# A helical minibinder on a hemerythrin-like protein: mutations at the interface

## The surface and the starting design

The surface covered by the binder is a greasy strip along the target's helices, bordered by charged side chains and by a flexible stretch at the start of the chain. The target is a hemerythrin-like metal-binding protein from Sulfuricella, and the binder is a 76-residue helical minibinder. Structures and outcomes alike are computed, not measured: the effects described here are plausible expectations from a structural model, and none has been verified.

Target sequence: MADAVPWKKEYSVNDPELDEQHKLLIQMINDLHGVIVKKHDPGTVCEVLARLIHYTRTHFEEEEALMRNSDFPGYEAHKARHEQFINEVEALKRRAKMSHGSEQLVGMEMLFKLKDWLVDHIVVMDMDYSRHVQSRSAVRGTVKSWLGKFG

Starting binder sequence: SEALRAAESLLPHQRRLERGGQKETLKEAERLAEIIRNNEGTPEGQEAQDQSFEVAVAFFEELIEIEEREAAAAAQ

Backbone model:
């Protein structure tokens, strides 16, 4: 089956934990695509969307903590973009609950918007953060070597 | 209506593919949106909504194929 969002090598941020979280988000968008195209009832679509929103919040919280802990200078800008996305997704969720008789078409609007945002989030935010983490890898390697001598 | 709002919100995505040569898909989406606007609450309007959904699905899947080809080319 074709995935609604294929995983691409350029999506990697060279952080295995973040990469797995991004892959799970991609999988949830692919699940949403499946239930919309197969014309599942609106309750099923809403359940899939609710799980996607919940996991997205969790992912953002972990990403924000990593950015704070690494003194990422773009932290405040990325946090603001995370908040903007959550607000937009909550508005889409409200529209989905209110769209009687046009659920399928509204579902496609949601799918396009979520896909565009997720890909942009990965490509834009991950490149900035990945470069920052890589510039600090020599410092982290030195700390690990020192801790290994004592640990 | 939510149907018209949704149909019109899909047009920017379809214009992106038009730049890649998918002009017939955009014209069909625009035609269906006009039918929806002029036939709200009728069987004709509902049929146009159903067709708009199928057009949106086909467009979405074409976009995925393009992105898969681009991803494969980048990986060699």
């Amino acid at each position: 089956m074709a995935d609604a969002v294929p995983w691409k090598k350029e999506y990697s941020v060279n952080d295995p934990e973040l990469d797995e979280q991004h892959k799970l988000l991609i999988q949830m968008i692919n699940d949403l695509h499946g239930v919309i195209v197969k014309k599942h009832d609106p309750g099923t679509v809403c359940e899939v969307l609710a799980r996607l929103i919940h996991y997205t919040r969790t992912h953002f919280e972990e990403e924000e903590a990593l950015m704070r802990n690494s003194d990422f200078p773009g932290y405040e800008a990325h946090k603001a973009r995370h908040e903007q996305f959550i607000n937009e997704v909550e508005a889409l969720k409200r529209r989905a609950k209110m769209s009687h008789g046009s659920e399928q078409l509204v579902g496609m609007e949601m799918l396009f918007k979520l896909k565009d945002w997720l890909v942009d989030h990965i490509v834009v935010m991950d490149m900035d953060y990945s470069r920052h983490v890589q510039s600090r890898s020599a410092v982290r390697g030195t700390v690990k070597s020192w801790l290994g001598k004592f640990g | 209506s939510e149907a018209l709002r949704a149909a019109e919100s899909l047009l920017p995505h379809q214009r992106r593919l038009e730049r890649g040569g998918q002009k017939e898909t955009l014209k069909e989406a625009e035609r269906l949106a006009e039918i929806i606007r002029n036939n709200e609450g009728t069987p004709e309007g509902q049929e146009a909504q159903d067709q708009s959904f199928e057009v949106a699905v086909a467009f979405f899947e074409e976009l995925i194929e393009i992105e898969e080809r681009e991803a494969a080319a980048a990986a060699q």

The target's strip includes Ile36, Val37, Leu105, Met108, Leu111 and Phe112. Around it lie the basic residues Lys39, Arg95 and Lys115 and the acidic Asp116. The binder covers it with its first and third helices. Phe53, Val57 and Phe60 of helix 3 and Leu10 of helix 1 pack on the strip, while the binder's Glu2, Arg16, Glu54 and Glu67 form salt bridges with the target's Arg95, Asp116, Lys39 and Lys115. Each mutant below is compared with the incumbent, the best design so far.

## L17Y

The L17Y mutant is predicted to bind more tightly than the starting design, and it becomes the incumbent. Residue 17 lies on binder helix 1, and neither Leu17 nor Tyr17 shows a steady target contact in this comparison. The changes appear elsewhere: binder His13 now packs on target Asp116, and binder Gln49 hydrogen-bonds to target Ser102. Why a mutation at residue 17 brings these gains is not clear from the contacts.

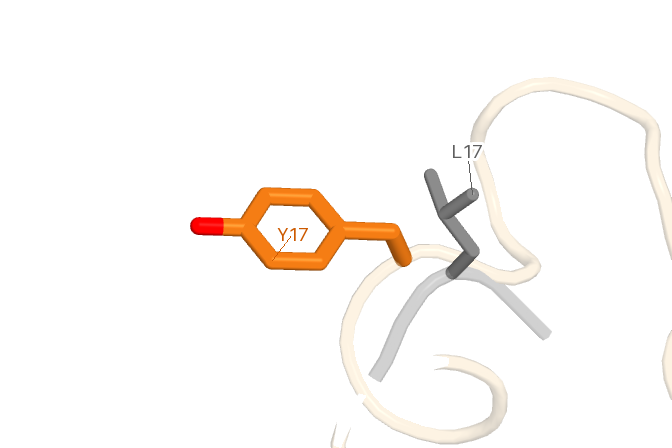
Close-up of L17Y, with the old side chain in gray and the new one in orange; no target residue is close enough to be drawn. Only one of the repeated predictions is pictured each time, with dashes for its possible hydrogen bonds; the description keeps to bonds found in a majority of the models.

## F60L

With F60L, predicted affinity falls sharply, and the incumbent stays. Phe60, on binder helix 3, packs on target Ala4, His33, Met108, Leu111, Phe112 and Lys115. The model cannot place the mutant reliably, so Leu60 has no contacts to read. Leucine is also hydrophobic, but it is smaller and lacks an aromatic ring, so it probably fills this broad pocket less well.

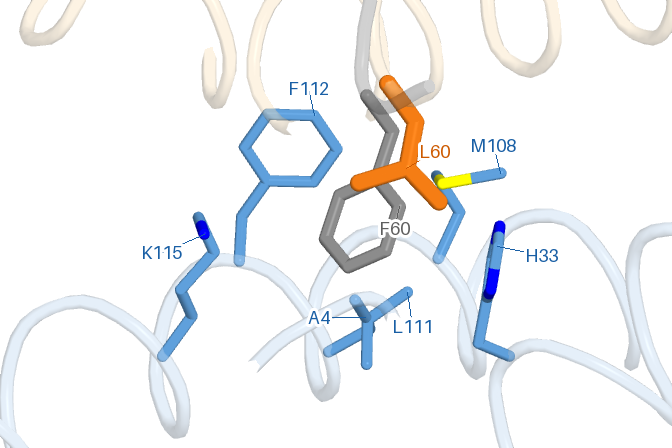
Close-up of F60L with target residues Ala4, His33, Met108, Leu111, Phe112 and Lys115.

## H13K with E54D

This double mutant, H13K with E54D, shows a large predicted loss and is not carried forward. In the incumbent, His13 on helix 1 packs on target Phe112 and Asp116 and hydrogen-bonds to Asp116, while Glu54 on helix 3 forms a salt bridge with target Lys39. The mutant's placement is too uncertain to show what replaces them. Lysine lacks histidine's aromatic ring, and aspartate is shorter than glutamate; either could contribute, but the pair cannot be separated here.

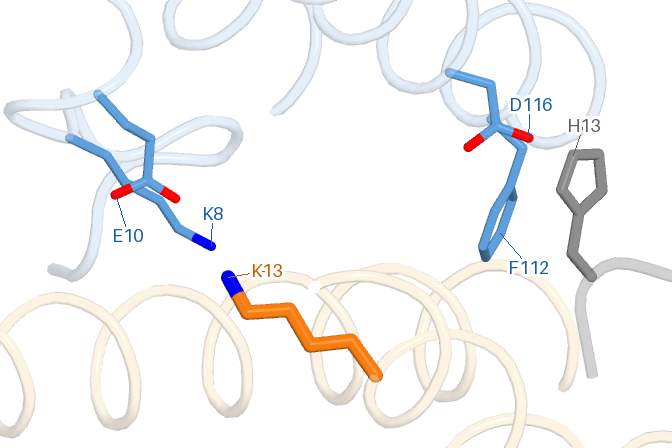
Close-up of H13K, laid onto the earlier design's pose, with target residues Lys8, Glu10, Phe112 and Asp116.

## I64Y with A74G

Making I64Y and A74G together is expected to hurt binding badly, so the incumbent is unchanged. Ile64, on helix 3, packs on target Ala2, Asp3 and Ala4; Ala74, near the end of that helix, has no steady target contact. No dependable arrangement of the mutant emerges. Tyrosine may be too bulky beside these small residues, but A74G could also be responsible.

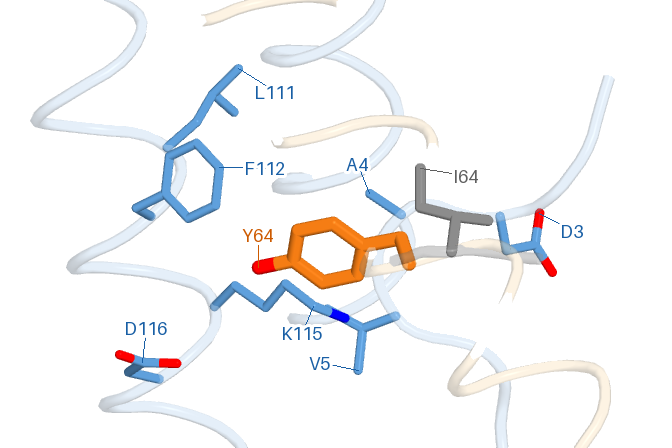
Close-up of I64Y, laid onto the earlier design's pose, with target residues Asp3, Ala4, Val5, Leu111, Phe112, Lys115 and Asp116.

## E68R

The modelled interface deteriorates severely with E68R, and the mutation is dropped. Glu68 sits on helix 3, where it packs on target Ala2. Arginine reverses the charge and is larger, but its contacts cannot be read because the mutant has no trustworthy placement. Losing one contact with an alanine does not explain so large a fall.

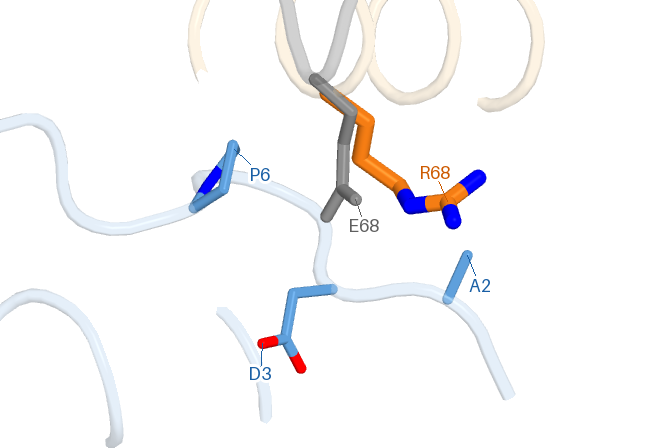
Close-up of E68R with target residues Ala2, Asp3 and Pro6.

## E67K

E67K brings another large predicted loss, leaving the incumbent in place. Glu67, on helix 3, forms a salt bridge with target Lys115. Lysine would set a positive charge against a positive charge, so repulsion probably replaces attraction. The model gives no reliable view of the new side chain.

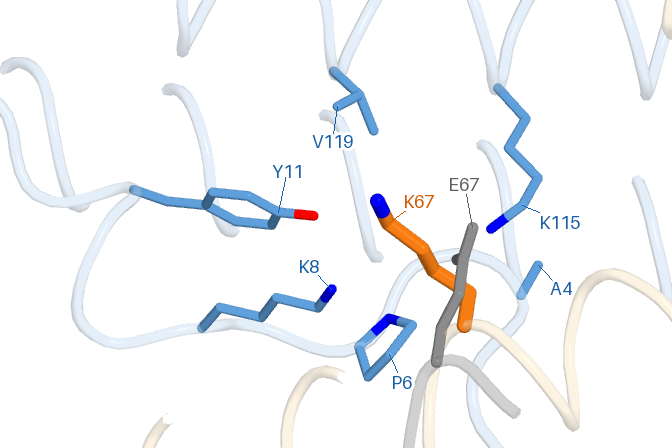
Close-up of E67K, laid onto the earlier design's pose, with target residues Ala4, Pro6, Lys8, Tyr11, Lys115 and Val119.

## E2Q

For E2Q, predicted affinity is essentially unchanged, and the incumbent is kept. Glu2, near the start of helix 1, forms a salt bridge with target Arg95 and packs on Arg95 and Ser99. Gln2 gives up the charge but hydrogen-bonds to Arg95 and still packs on Ser99. A polar side chain that keeps hold of the arginine seems to be an adequate substitute.

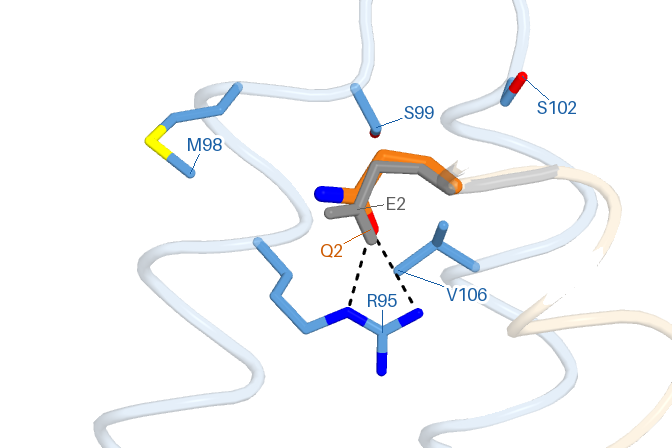
Close-up of E2Q with target residues Arg95, Met98, Ser99, Ser102 and Val106.

## R5S with L10M

The mutant combining R5S and L10M is predicted to bind far more weakly, and neither mutation is kept. Both positions lie on helix 1. Arg5 packs on target Arg95 despite the like charges, whereas Ser5 hydrogen-bonds to it. Leu10 packs on target Met108, Glu109 and Phe112, but Met10 keeps only Phe112. Contacts also vanish elsewhere: binder Ala6 with Val106, Ser52 with Leu105 and Ile64 with Asp3. The loss of packing fits the poorer prediction, though it cannot be assigned to one mutation.

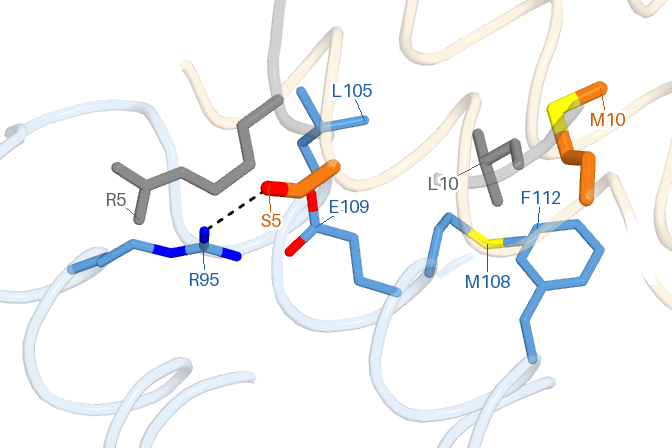
Close-up of L10M and R5S with target residues Arg95, Leu105, Met108, Glu109 and Phe112.

## R5H

Tested alone, R5H also causes a large fall in predicted affinity, and Arg5 stays. Arg5 packs on target Arg95 while facing its like charge, so a mutation that eases this repulsion might look attractive. Histidine is shorter, however, and may cover Arg95 less well. That is a tentative reading, since the mutant's position on the target is not settled in the model.

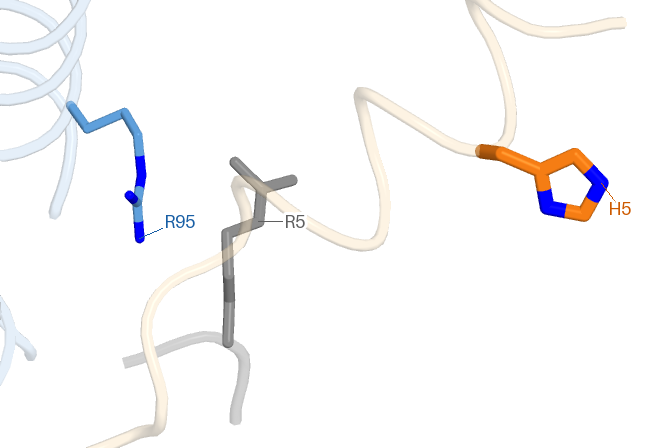
Close-up of R5H, laid onto the earlier design's pose, with target residue Arg95.

## L10F

L10F leaves predicted affinity about level, so the incumbent stands. Phe10 retains Leu10's packing on target Met108, Glu109 and Phe112 and adds Leu105. Meanwhile, binder Glu2 no longer packs on Ser99. The larger hydrophobic side chain evidently fits in the model, but its extra contact brings no net predicted gain.

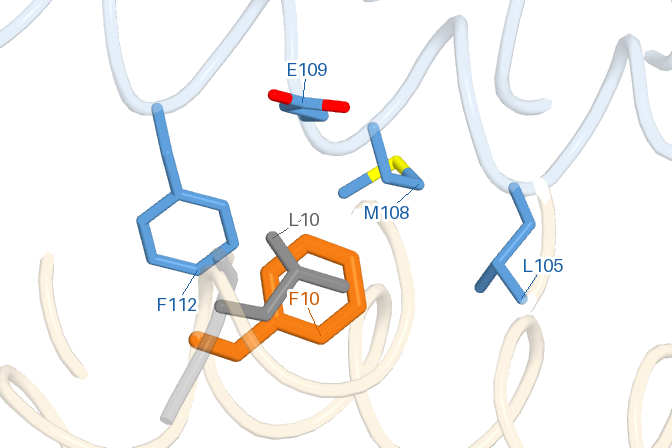
Close-up of L10F with target residues Leu105, Met108, Glu109 and Phe112.

## A56R with E67R

Together, A56R and E67R produce a severe predicted loss, and both are discarded. On helix 3, Ala56 packs on target Met108 and Glu67 forms a salt bridge with target Lys115. No pose is reliable enough to reveal the arginines' contacts. Arg67 would face Lys115 with a like charge, as Lys67 would in E67K, so that mutation is a probable contributor. A large charged residue at 56 may also suit Met108 poorly, but this pair does not test it separately.

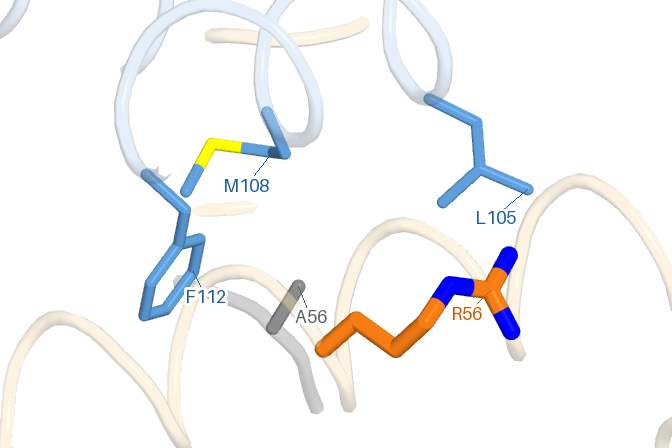
Close-up of A56R, laid onto the earlier design's pose, with target residues Leu105, Met108 and Phe112.

## A71G

A71G is expected to hurt binding strongly, and the incumbent remains. Ala71, towards the end of helix 3, packs on target Lys8. Glycine has no side chain with which to do so, but one small contact at the edge hardly accounts for a loss of this size. The mutant's own placement is unresolved.

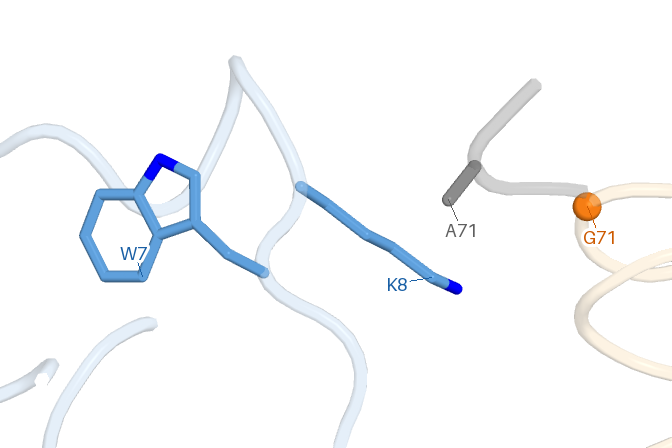
Close-up of A71G, laid onto the earlier design's pose, with target residues Trp7 and Lys8.

## E61K

Predicted affinity drops steeply with E61K, and the mutation is rejected. Glu61, on helix 3, makes only marginal contact with target His33 and Val37. The mutation reverses its charge, which may be unwelcome here, but the slight contacts do not establish why the effect is so large. The model offers no firm position for Lys61.

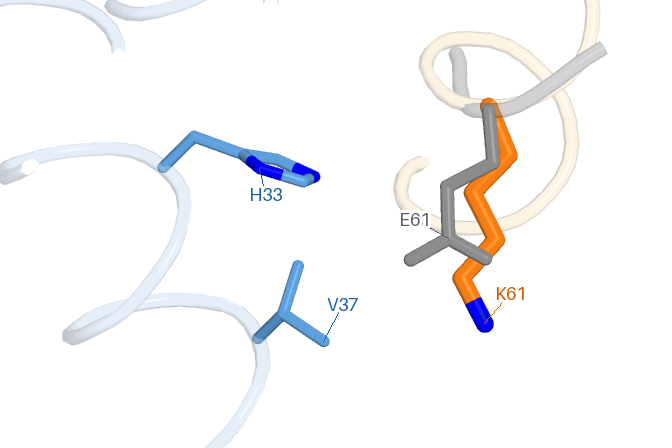
Close-up of E61K, laid onto the earlier design's pose, with target residues His33 and Val37.

## E2F with E61K

Adding E2F to E61K again gives a much weaker predicted binder, and the incumbent is retained. Phe2 cannot reproduce Glu2's salt bridge with target Arg95, while Lys61 replaces a glutamate that only grazes His33 and Val37. Since E61K alone is already predicted to be very harmful, this result says little about E2F. Here too, the mutant lacks a credible pose.

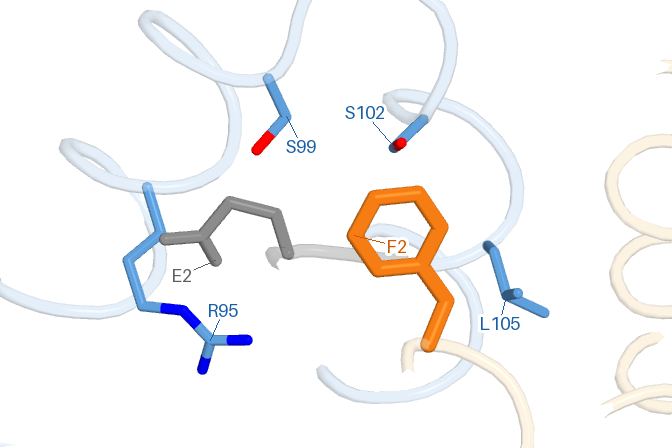
Close-up of E2F, laid onto the earlier design's pose, with target residues Arg95, Ser99, Ser102 and Leu105.

## H13D

H13D alone results in a large predicted loss, so His13 is kept. His13 packs on target Phe112 and Asp116 and hydrogen-bonds to Asp116. Aspartate removes the aromatic ring and puts a negative charge near the negative Asp116, a likely source of repulsion. Its actual contacts remain unknown because the mutant cannot be placed confidently.

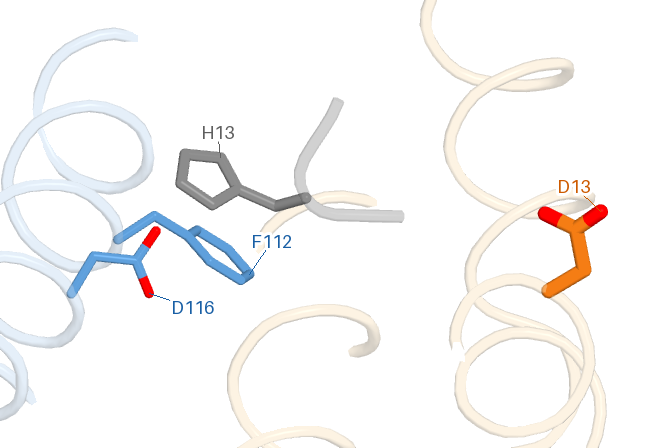
Close-up of H13D, laid onto the earlier design's pose, with target residues Phe112 and Asp116.

## A71S

The A71S mutant is predicted to bind about as well as the incumbent, which is therefore retained. Where Ala71 packs on target Lys8, Ser71 hydrogen-bonds to it. Binder His13 loses its packing on Asp116. A small polar side chain appears acceptable at this edge, without a predicted advantage.

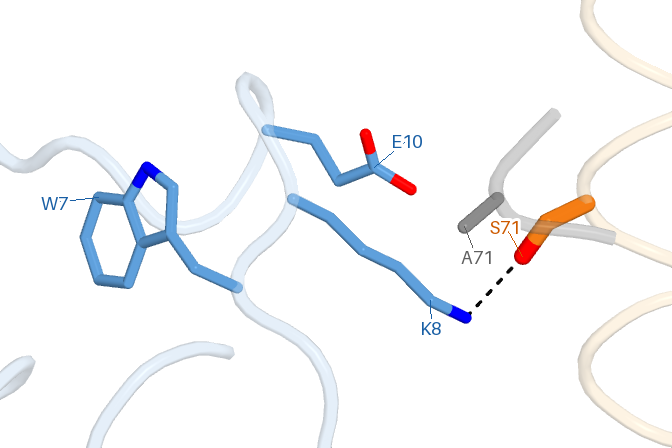
Close-up of A71S with target residues Trp7, Lys8 and Glu10.

## I36M with E68A

Combining I36M and E68A yields a predicted gain, and this mutant becomes the incumbent. Binder residue 36, on helix 2, only grazes target Leu105 both before and after the mutation. On helix 3, Glu68 packs on target Ala2, whereas Ala68 scarcely reaches it. Elsewhere, binder Glu61 gains a hydrogen bond to target His33, and Gln49 exchanges its hydrogen bond to Ser102 for one to the backbone of Gly101. The Glu61 bond may help, but the gain cannot be credited to either mutation.

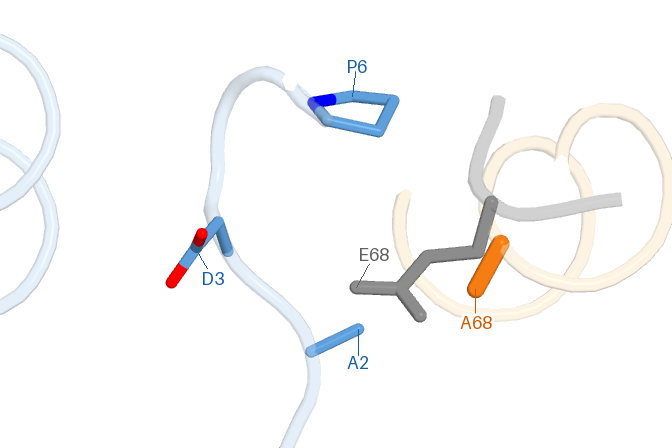
Close-up of E68A with target residues Ala2, Asp3 and Pro6.

## M36I with A56S

Returning residue 36 to isoleucine while introducing A56S, the M36I and A56S mutant suffers a large predicted loss and is not adopted. Ile36 has no steady target contact, and Ser56 still packs on target Met108 as Ala56 does. The visible losses are on helix 1: Ser9 no longer hydrogen-bonds to Glu109, and Leu10 no longer packs on Met108 or Glu109, although Glu2 gains packing on Arg95. Serine's polarity may suit the greasy surroundings poorly, but the two mutations remain entangled.

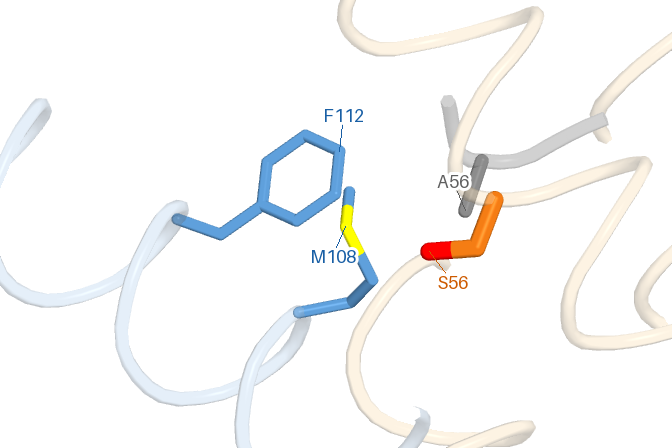
Close-up of A56S with target residues Met108 and Phe112.

## The final design

The best design overall carries L17Y, I36M and E68A, and its predicted affinity is far better than that of the starting design. In its model, Tyr17 packs on target Lys115 and Asp116 and hydrogen-bonds to Asp116, contacts that were not seen when L17Y was introduced.

Final binder sequence: SEALRAAESLLPHQRRYERGGQKETLKEAERLAEIMRNNEGTPEGQEAQDQSFEVAVAFFEELIEIEAREAAAAAQ

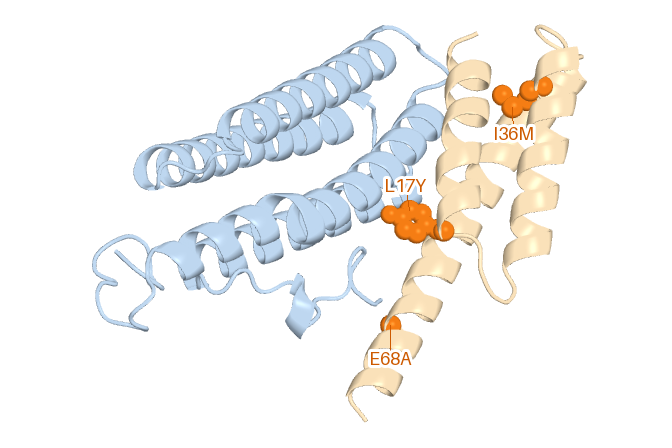
The whole final complex, with the target in pale blue, the binder in pale orange and the side chains that differ from the start as orange spheres.

## What this target wants from a binder

The predictions favor a hydrophobic core with well-matched charges around it. Phe60 is central: it spans His33, Met108, Leu111 and Phe112 of the target, and leucine is a poor replacement. Position 10 accepts leucine or phenylalanine against Met108 and Phe112; methionine was tried only alongside R5S, so its own effect is unknown. Ala56 also faces Met108. Both mutants altered there do badly, but each carries a second mutation, so keeping a small, nonpolar residue is a cautious choice.

At the edges, position 67 calls for an acid opposite Lys115, and the predictions warn against a basic residue there. Position 2 needs a polar partner for Arg95, and glutamate and glutamine serve about equally. His13 is best kept beside Phe112 and Asp116, since aspartate fails alone and lysine fails in a pair. Arg5 also merits keeping, despite its like-charged neighbor. Glu61 should not become lysine, and position 71 tolerates alanine or serine but not glycine. At position 68, arginine is unfavorable, while alanine is acceptable together with Met36. Tyrosine at 17 is favored, although its contacts explain that only in the final model.